# Mutating an antibody Fv against a LysR family regulator

A glutamate on one helix of the target is the landmark of this site, with much of the antibody's CDR-H2 gathered around it. The target is a LysR family transcriptional regulator from Gammaproteobacteria, possibly just one domain of it.

Target: MLANLEVKWLYDVIALEESRSFTLAAKARNISQSSFSRRIQSLEASLGFSIFDRSANPLQLTNRGKIFVGYARNMLDDMDFQISRIKGLNNTTQKIRIDAAPSLSVLITAGDHRRLHRP

Starting Fv: VH: DVKLVESGGGLVKLGGSLKLSCAASGFLFSIYTMSWVRQTPEKRLELVAVILPLTLMTYYPDTVKGRFTISRDNAQNTLYLQMSSLKSEDTALYYCARSYPSDRLGPLYWGQGTTLTVSS VL: DVVMTQTPLSLPVSLGDQASISCRSSQSLLDSNGDTNLHWYLQKPGQSPKLLIYKVSNRESGVPDRFSGSGSGTDFTLKISRVEAEDLGVYFCSQSLNVLTTFGGGTKLEIK

Here is the predicted structure of the unmutated complex.
Amino acid sequence: MLANLEVKWLYDVIALEESRSFTLAAKARNISQSSFSRRIQSLEASLGFSIFDRSANPLQLTNRGKIFVGYARNMLDDMDFQISRIKGLNNTTQKIRIDAAPSLSVLITAGDHRRLHRP
Amino acid sequence: DVKLVESGGGLVKLGGSLKLSCAASGFLFSIYTMSWVRQTPEKRLELVAVILPLTLMTYYPDTVKGRFTISRDNAQNTLYLQMSSLKSEDTALYYCARSYPSDRLGPLYWGQGTTLTVSS
Amino acid sequence: DVVMTQTPLSLPVSLGDQASISCRSSQSLLDSNGDTNLHWYLQKPGQSPKLLIYKVSNRESGVPDRFSGSGSGTDFTLKISRVEAEDLGVYFCSQSLNVLTTFGGGTKLEIK
């Protein structure tokens, strides 16, 4: 599953959630509509569930899709933070303990709880 | 840590113009919805502008539509509010705000604000 | 625009009292997913607003259980079971049915 997940697809899903339009999202991502549509299909295939309800007019997210988009933003944000720390530091491991708890605990929260929920 | 630092506030004449800036750090700015929220001297809160991160779509309430323009520079991690045709009711503390990652719950992280005073 | 109306505007209390704040919306805040998009913020003196309760009754992380939210349709209530000094400030309700969040007029919780 995750071995075939591409980071660019996380940006694509966010752009489609913003616009609810394959045409507008593809423009925002600077690719053709047909390529954009295939990338969304590939993401959904890799996940094993649909993010968007294409039968809805206008386009809507599924309940799982709404949860996933939140995770997508968190994953991108955490990746960017950790990479930036590596670029600037010799002692990256000293900071990871402080920064990992809030973001990772939210991402790991199970069920249909909001990712900010804490049991 | 999320940090939002507003600047550019000041004293402006009726009908004047002013541009506010917000420097963002501690998060990947380019993927979050950003907004401006003002607080009047009577402590009332009003969201005055929203900008989406990837499509750059913008939204304004009728109170400021046509007079205010929100913009962002994702490369510089900076949010802007260009204000024109300023009225006395625009006098407020202006906050820069970032949304939640999911659910679009509205503003989650707020800066300290910058004050605009509109005088006759 | 969705109009949010709070009462009272000022709520003087003694420490340890129960406090209750009312919020009404001009339309239902229920969305197509079954969520009711009513939230509460607290602004302590000299600070920016902070989220307290989201989607009617869910406490934000770190919010004590003496805070509770309830309501449905267009009528909502925030209760504080035993007011502490750190609870003082201005409370705002808000709605997020769309990207243009609107806020109630605020309720100042203050010591008698």
């Amino acid at each position: 599953m995750l071995a075939n997940l591409e980071v660019k697809w996380l940006y694509d899903v966010i752009a489609l959630e913003e616009s609810r339009s394959f045409t507008l999202a593809a423009k925002a991502r600077n690719i053709s509509q047909s390529s954009f549509s295939r990338r969304i299909q590939s993401l959904e295939a890799s996940l094993g569930f649909s993010i968007f309800d294409r039968s809805a007019n206008p386009l809507q997210l599924t309940n799982r899709g709404k949860i996933f988009v939140g995770y997508a933003r968190n994953m991108l944000d955490d990746m960017d933070f950790q990479i930036s720390r590596i670029k600037g530091l010799n002692n990256t491991t000293q900071k990871i303990r402080i920064d990992a708890a809030p973001s990772l605990s939210v991402l790991i929260t199970a069920g249909d709880h909001r990712r900010l929920h804490r049991p | 840590d999320v940090k939002l630092v507003e600047s550019g506030g000041g004293l402006v004449k009726l009908g004047g113009s002013l541009k506010l800036s917000c420097a963002a750090s501690g998060f990947l700015f380019s993927i979050y919805t950003m907004s401006w929220v003002r607080q009047t001297p009577e402590k009332r809160l009003e969201l005055v502008a929203v900008i989406l991160p990837l499509t750059l779509m913008t939204y304004y309430p009728d109170t400021v539509k046509g007079r205010f323009t929100i913009s962002r520079d994702n490369a510089q991690n900076t949010l802007y509010l260009q204000m024109s045709s300023l009225k006395s009711e625009d006098t407020a503390l202006y906050y820069c705000a970032r949304s939640y990652p999911s659910d679009r719950l509205g503003p989650l992280y707020w800066g300290q604000g910058t004050t605009l005073t509109v005088s006759s | 625009d969705v109009v949010m109306t709070q009462t009272p505007l000022s709520l003087p209390v003694s420490l340890g009292d129960q406090a209750s704040i009312s919020c009404r919306s001009s339309q239902s805040l229920l969305d197509s997913n079954g969520d009711t998009n009513l939230h509460w913020y607290l602004q302590k003196p000299g600070q920016s607003p902070k989220l307290l309760i989201y989607k009617v009754s869910n406490r934000e992380s770190g919010v004590p259980d003496r805070f509770s939210g309830s309501g449905s349709g267009t009528d909502f209530t925030l209760k504080i079971s035993r007011v502490e000094a750190e609870d003082l400030g201005v409370y705002f309700c808000s709605q997020s049915l769309n990207v243009l969040t609107t806020f109630g007029g605020g309720t100042k919780l203050e010591i008698k």

Nobody has measured binding here, and every structure and effect comes from a prediction model. Numbering is sequential along each chain, and "the parent" means the best design so far.

That glutamate is target E18, contacted by heavy-chain L52, P53, L54 and T55. Heavy-chain L28, I31 and Y32 cover the neighbouring target helix around R73, L76 and D77, while light-chain N33 rests on target K66.

## Heavy-chain P53H and S102Q

Our model estimates that P to H at position 53, with S to Q at position 102, sharply diminishes binding. P53 packs on target E18, whereas S102 in CDR-H3 only grazes target K66 and G70. The variant cannot be placed reliably. Losing proline's rigidity may unsettle CDR-H2, but either mutation could be responsible.

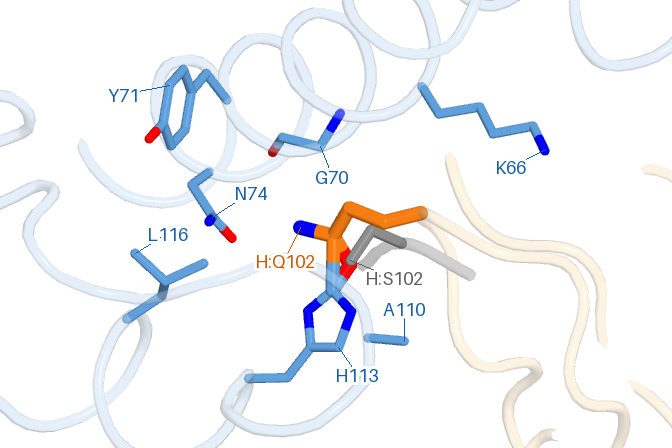
Heavy-chain S102Q near target K66, G70 and N74, with the old side chain gray, the new one orange and target residues blue. Throughout, dashed lines are the polar contacts of just the one model drawn; only those that persist from model to model count as bonds in the text.

## Heavy-chain F27Y and D103E

F to Y at position 27, plus D to E at position 103, is predicted to preserve affinity. Either aromatic ring just brushes target D77, and the longer acid only skims target K66. Both changes are conservative and peripheral. Although the pose shifts and heavy-chain S102 gains a hydrogen bond to target R73, the parent stays.

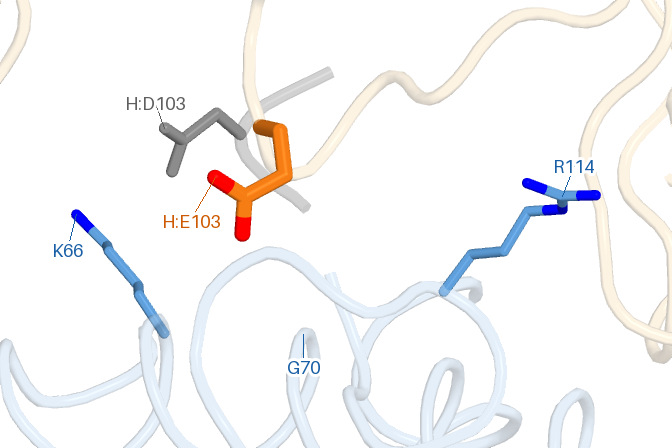
Heavy-chain D103E with target K66, G70 and R114.

## Heavy-chain Y32F and P53I

The variant with Y to F at position 32 and P to I at position 53 shows much poorer predicted binding. Y32 hydrogen-bonds to target D77, and phenylalanine lacks its hydroxyl. Isoleucine replaces the proline ring lying against target E18. No dependable pose emerges to help separate these effects.

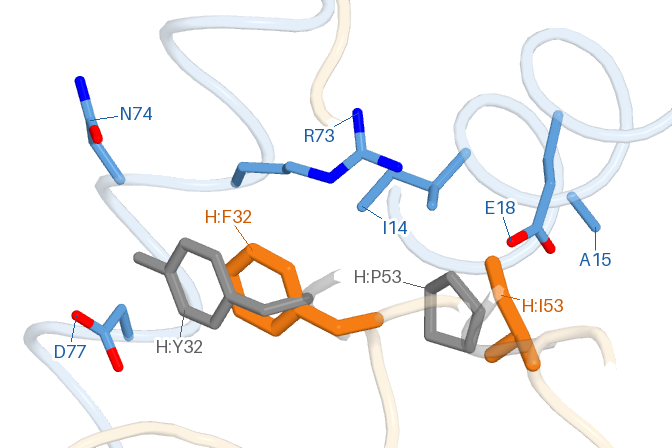
Heavy-chain P53I and Y32F with target E18, R73 and D77.

## Heavy-chain R98P and L105I

With R to P at position 98 and L to I at position 105, modelled binding strength seems far lower than the parent's. Neither original residue has a steady target contact, and the variant's pose is uncertain. Contacts don't explain this, though proline at the base of CDR-H3 could distort the loop.

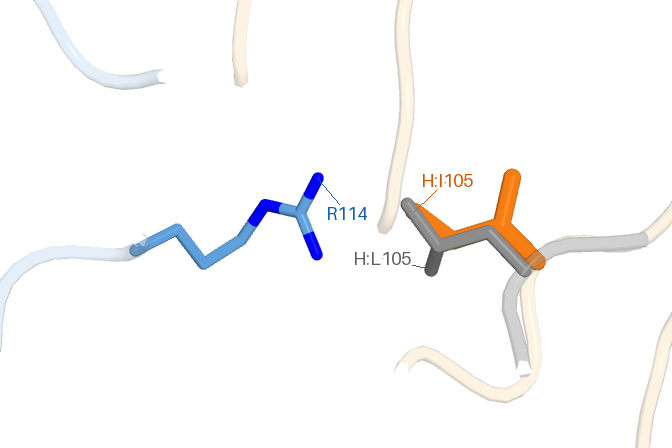
Heavy-chain L105I and target R114, with the variant overlaid on the earlier design's pose.

## Heavy-chain T55G and light-chain S61G

The model estimates that T to G at heavy-chain position 55, with S to G at light-chain position 61, greatly weakens binding. T55 hydrogen-bonds to target E18 through both side chain and backbone, and packs on target E18 and A28. Glycine keeps only the backbone bond.

The pose shifts, and although heavy-chain I31 and L56 find new contacts, heavy-chain L54 leaves target Y11 and I14. Light-chain position 61 has no steady contact either way, making the lost threonine the likelier cause.

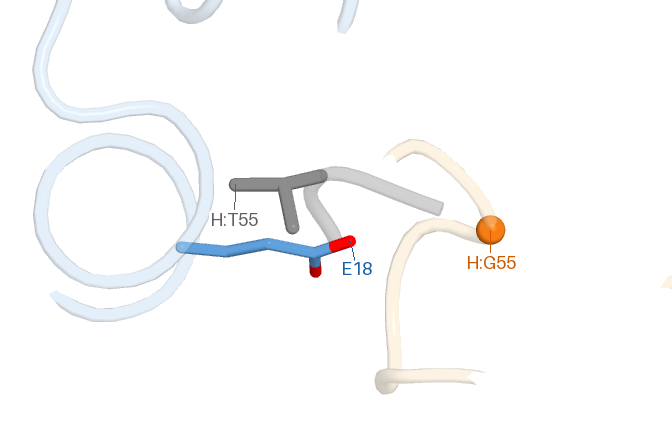
Heavy-chain T55G at target E18, with the old binder overlaid on the new pose.

## Heavy-chain Y100A and P101L

Y to A at position 100, together with P to L at position 101, is predicted to enhance affinity. P101 offers a backbone hydrogen bond to target R73, whereas leucine packs against target R73, N74 and D77. Even polar side chains have carbon stems that a leucine can cover.

The pose adjusts, costing heavy-chain L28 its hold on target D77 and heavy-chain I31 its hydrogen bond to target R73. Position 100 makes no steady contact, but alanine could help the loop settle, so credit belongs to the pair. This becomes the parent.

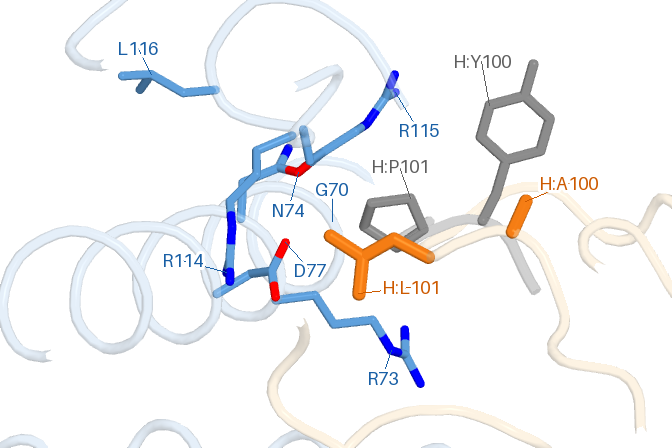
Heavy-chain P101L and Y100A with target R73, N74 and D77.

## Heavy-chain L28M and Y32L

The variant with L to M at position 28 and Y to L at position 32 shows better predicted binding. L28 packs on target L76 and D80. The longer, flexible methionine also reaches target Y11 and D77, and the backbone hydrogen bond to D77 returns.

L32 gives up the tyrosine's contacts with target D77, so those appear dispensable here. As the pose shifts, light-chain D31 gains a salt bridge with target K66, although heavy-chain R104 sits near the like-charged target R20. Both mutations carry forward into the new parent.

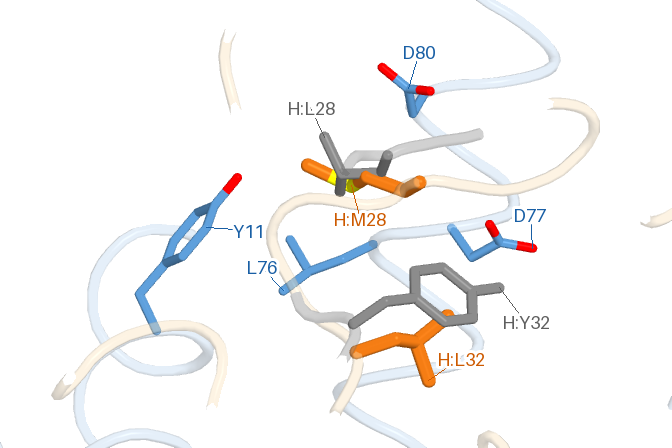
Heavy-chain L28M and Y32L with target Y11, L76, D77 and D80.

## Heavy-chain L52Y and P53L

After L to Y at position 52 and P to L at position 53, computed binding strength seems far below the parent's. Both original residues pack on target E18, and the bulkier pair yields no convincing pose. Histidine, isoleucine and leucine at 53 all accompany this result, suggesting that proline shapes the loop, though none is tested alone.

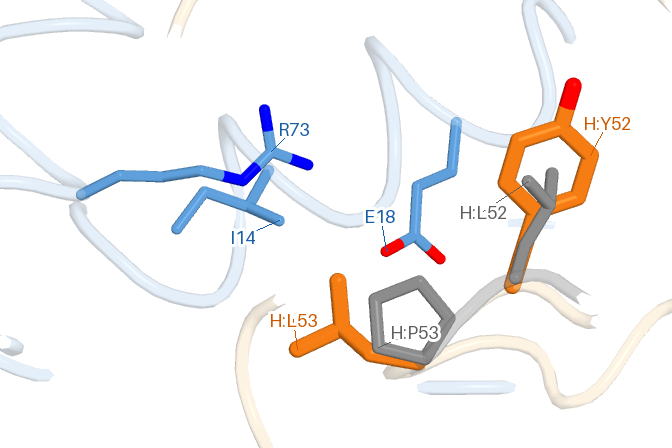
Heavy-chain P53L and L52Y with target I14, E18 and R73.

## Heavy-chain L54R and S102R

Our model estimates that L to R at position 54, with S to R at position 102, severely diminishes binding. The variant has no trustworthy pose. L54 nestles against target Y11, I14, A15 and E18, a largely nonpolar patch that probably suits arginine poorly. S102 lies near target K66, where added positive charge may also be unwelcome.

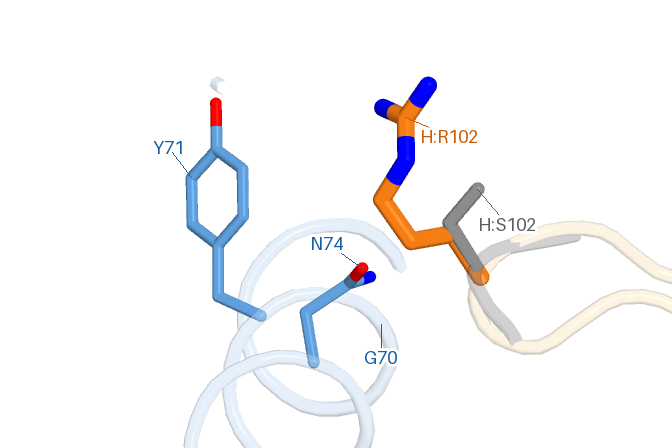
Heavy-chain S102R near target G70, Y71 and N74, with the variant overlaid on the earlier design's pose.

## Heavy-chain F27M and light-chain S32R

F to M at heavy-chain position 27, plus S to R at light-chain position 32, is predicted to reduce affinity greatly. Position 27 still only brushes target D77. Arginine packs on target Q60, which serine merely grazed, but the pose shifts and light-chain N33 loses its hydrogen bond to target N63. These modest changes don't fully explain the drop.

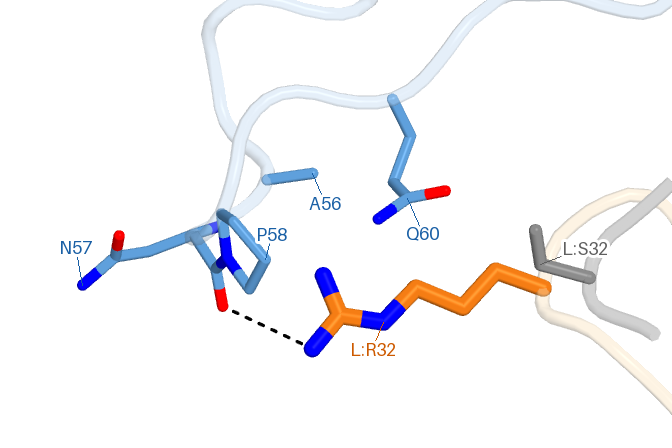
Light-chain S32R with target N57, P58 and Q60.

## Heavy-chain L52G and L54F

The variant with L to G at position 52 and L to F at position 54 shows far poorer modelled binding. Glycine all but abandons target E18. F54 keeps target I14, A15 and the backbone bond to E18, but no longer packs on Y11 or E18.

The shifted pose also breaks contacts from heavy-chain M57 to target S19, light-chain D31 to target K66, and light-chain N33 to the backbone of target L61.

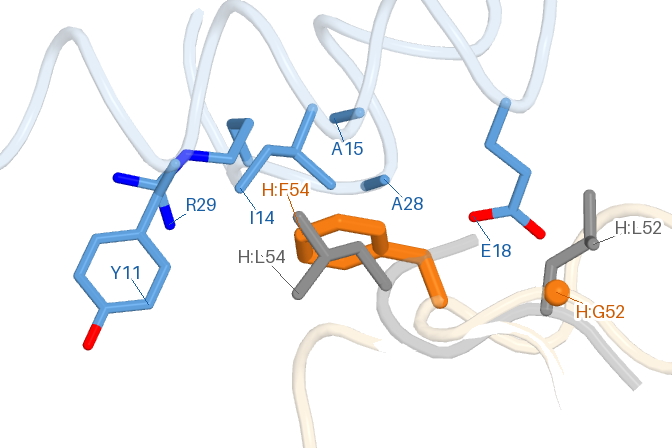
Heavy-chain L54F and L52G with target Y11, I14, A15 and E18.

## Heavy-chain L52R and L101Y

With L to R at position 52 and L to Y at position 101, predicted binding strength seems much lower than the parent's. Arginine swaps packing on target E18 for a salt bridge. Tyrosine leaves target N74, reaches Y11 and L76, and makes backbone hydrogen bonds to R73 and D77. These attractive contacts belong to a different pose, which suggests the larger residues don't fit the parent's arrangement.

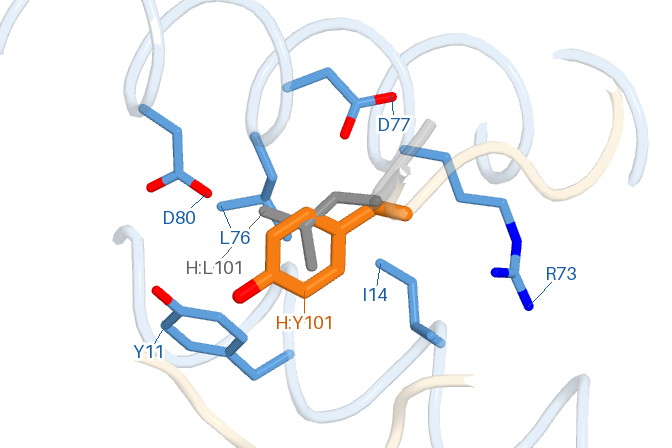
Heavy-chain L101Y with target Y11, R73, L76 and D77, with the old binder overlaid on the new pose.

## Heavy-chain G26N and L101W

The model estimates that G to N at position 26, with L to W at position 101, diminishes binding. N26 adds a backbone hydrogen bond to target R114. Tryptophan keeps target D77 and makes a backbone hydrogen bond to R73, but loses leucine's packing on R73 and N74. Heavy-chain M57 also leaves target S19, and light-chain N33 loses its bond to target N63. The new hydrogen bonds apparently don't compensate.

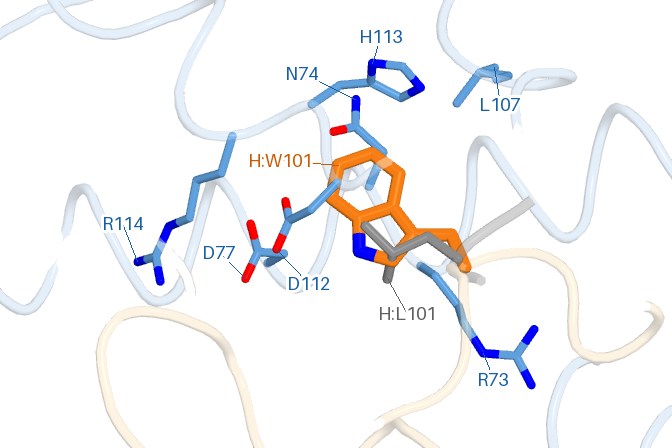
Heavy-chain L101W with target R73, N74 and D77.

## Heavy-chain L54F and S102I

L to F at position 54, paired with S to I at position 102, is predicted to cut affinity sharply. F54 retains leucine's contacts this time, and I102 packs on target G70, Y71 and N74, where serine made only glancing contact. Yet heavy-chain M57 and light-chain D31 and N33 lose the same contacts as in the earlier F54 variant. The larger ring may compromise the fit elsewhere, though it is never tested alone.

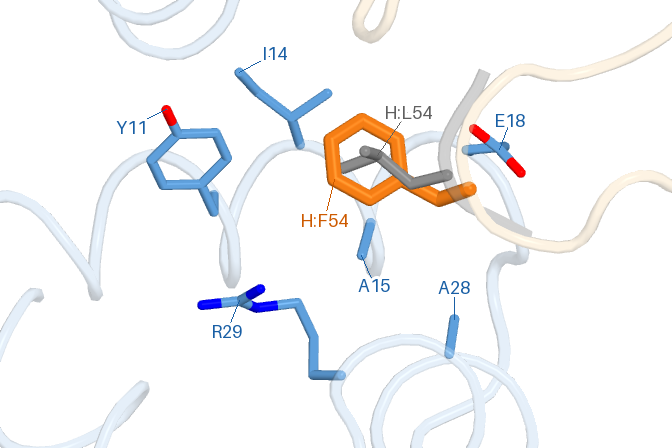
Heavy-chain L54F with target Y11, I14, A15 and E18.

## What this target wants

The best design carries heavy-chain L28M, Y32L, Y100A and P101L. It has a confidently modelled interface and is predicted to bind far better than the starting Fv.

Final Fv: VH: DVKLVESGGGLVKLGGSLKLSCAASGFMFSILTMSWVRQTPEKRLELVAVILPLTLMTYYPDTVKGRFTISRDNAQNTLYLQMSSLKSEDTALYYCARSALSDRLGPLYWGQGTTLTVSS VL: DVVMTQTPLSLPVSLGDQASISCRSSQSLLDSNGDTNLHWYLQKPGQSPKLLIYKVSNRESGVPDRFSGSGSGTDFTLKISRVEAEDLGVYFCSQSLNVLTTFGGGTKLEIK

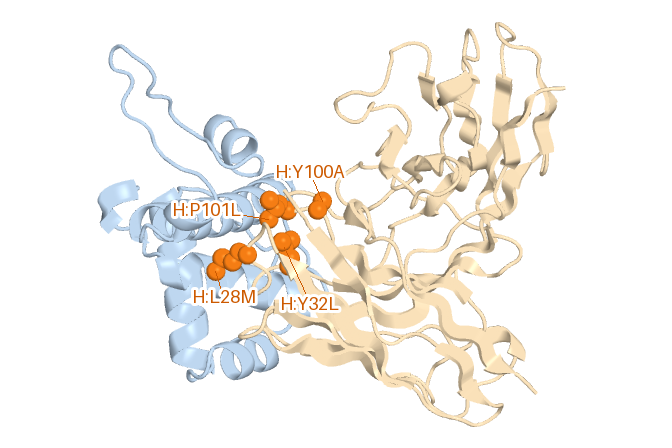
The final complex, with the target pale blue, the binder pale orange and side chains that differ from the start as orange spheres.

The predictions favor medium-sized nonpolar side chains along the target's Y11 and R73 to D80 surface, supplied by heavy-chain M28, I31 and L101. Around target E18, they favor the original CDR-H2, with L52 and P53 packing, L54 filling the adjacent nonpolar patch and T55 hydrogen-bonding. In the light chain, acidic D31 and D35 complement target K66, while N33 bonds to target L61 and N63.

With the caveat that every mutation comes paired, the predictions argue against replacing heavy-chain P53, stripping 52 or 55 to glycine, putting aromatics or arginine at 52 or 54, using aromatics at 101, or enlarging S102. Extra local contacts tend not to pay when the rest of the interface loosens.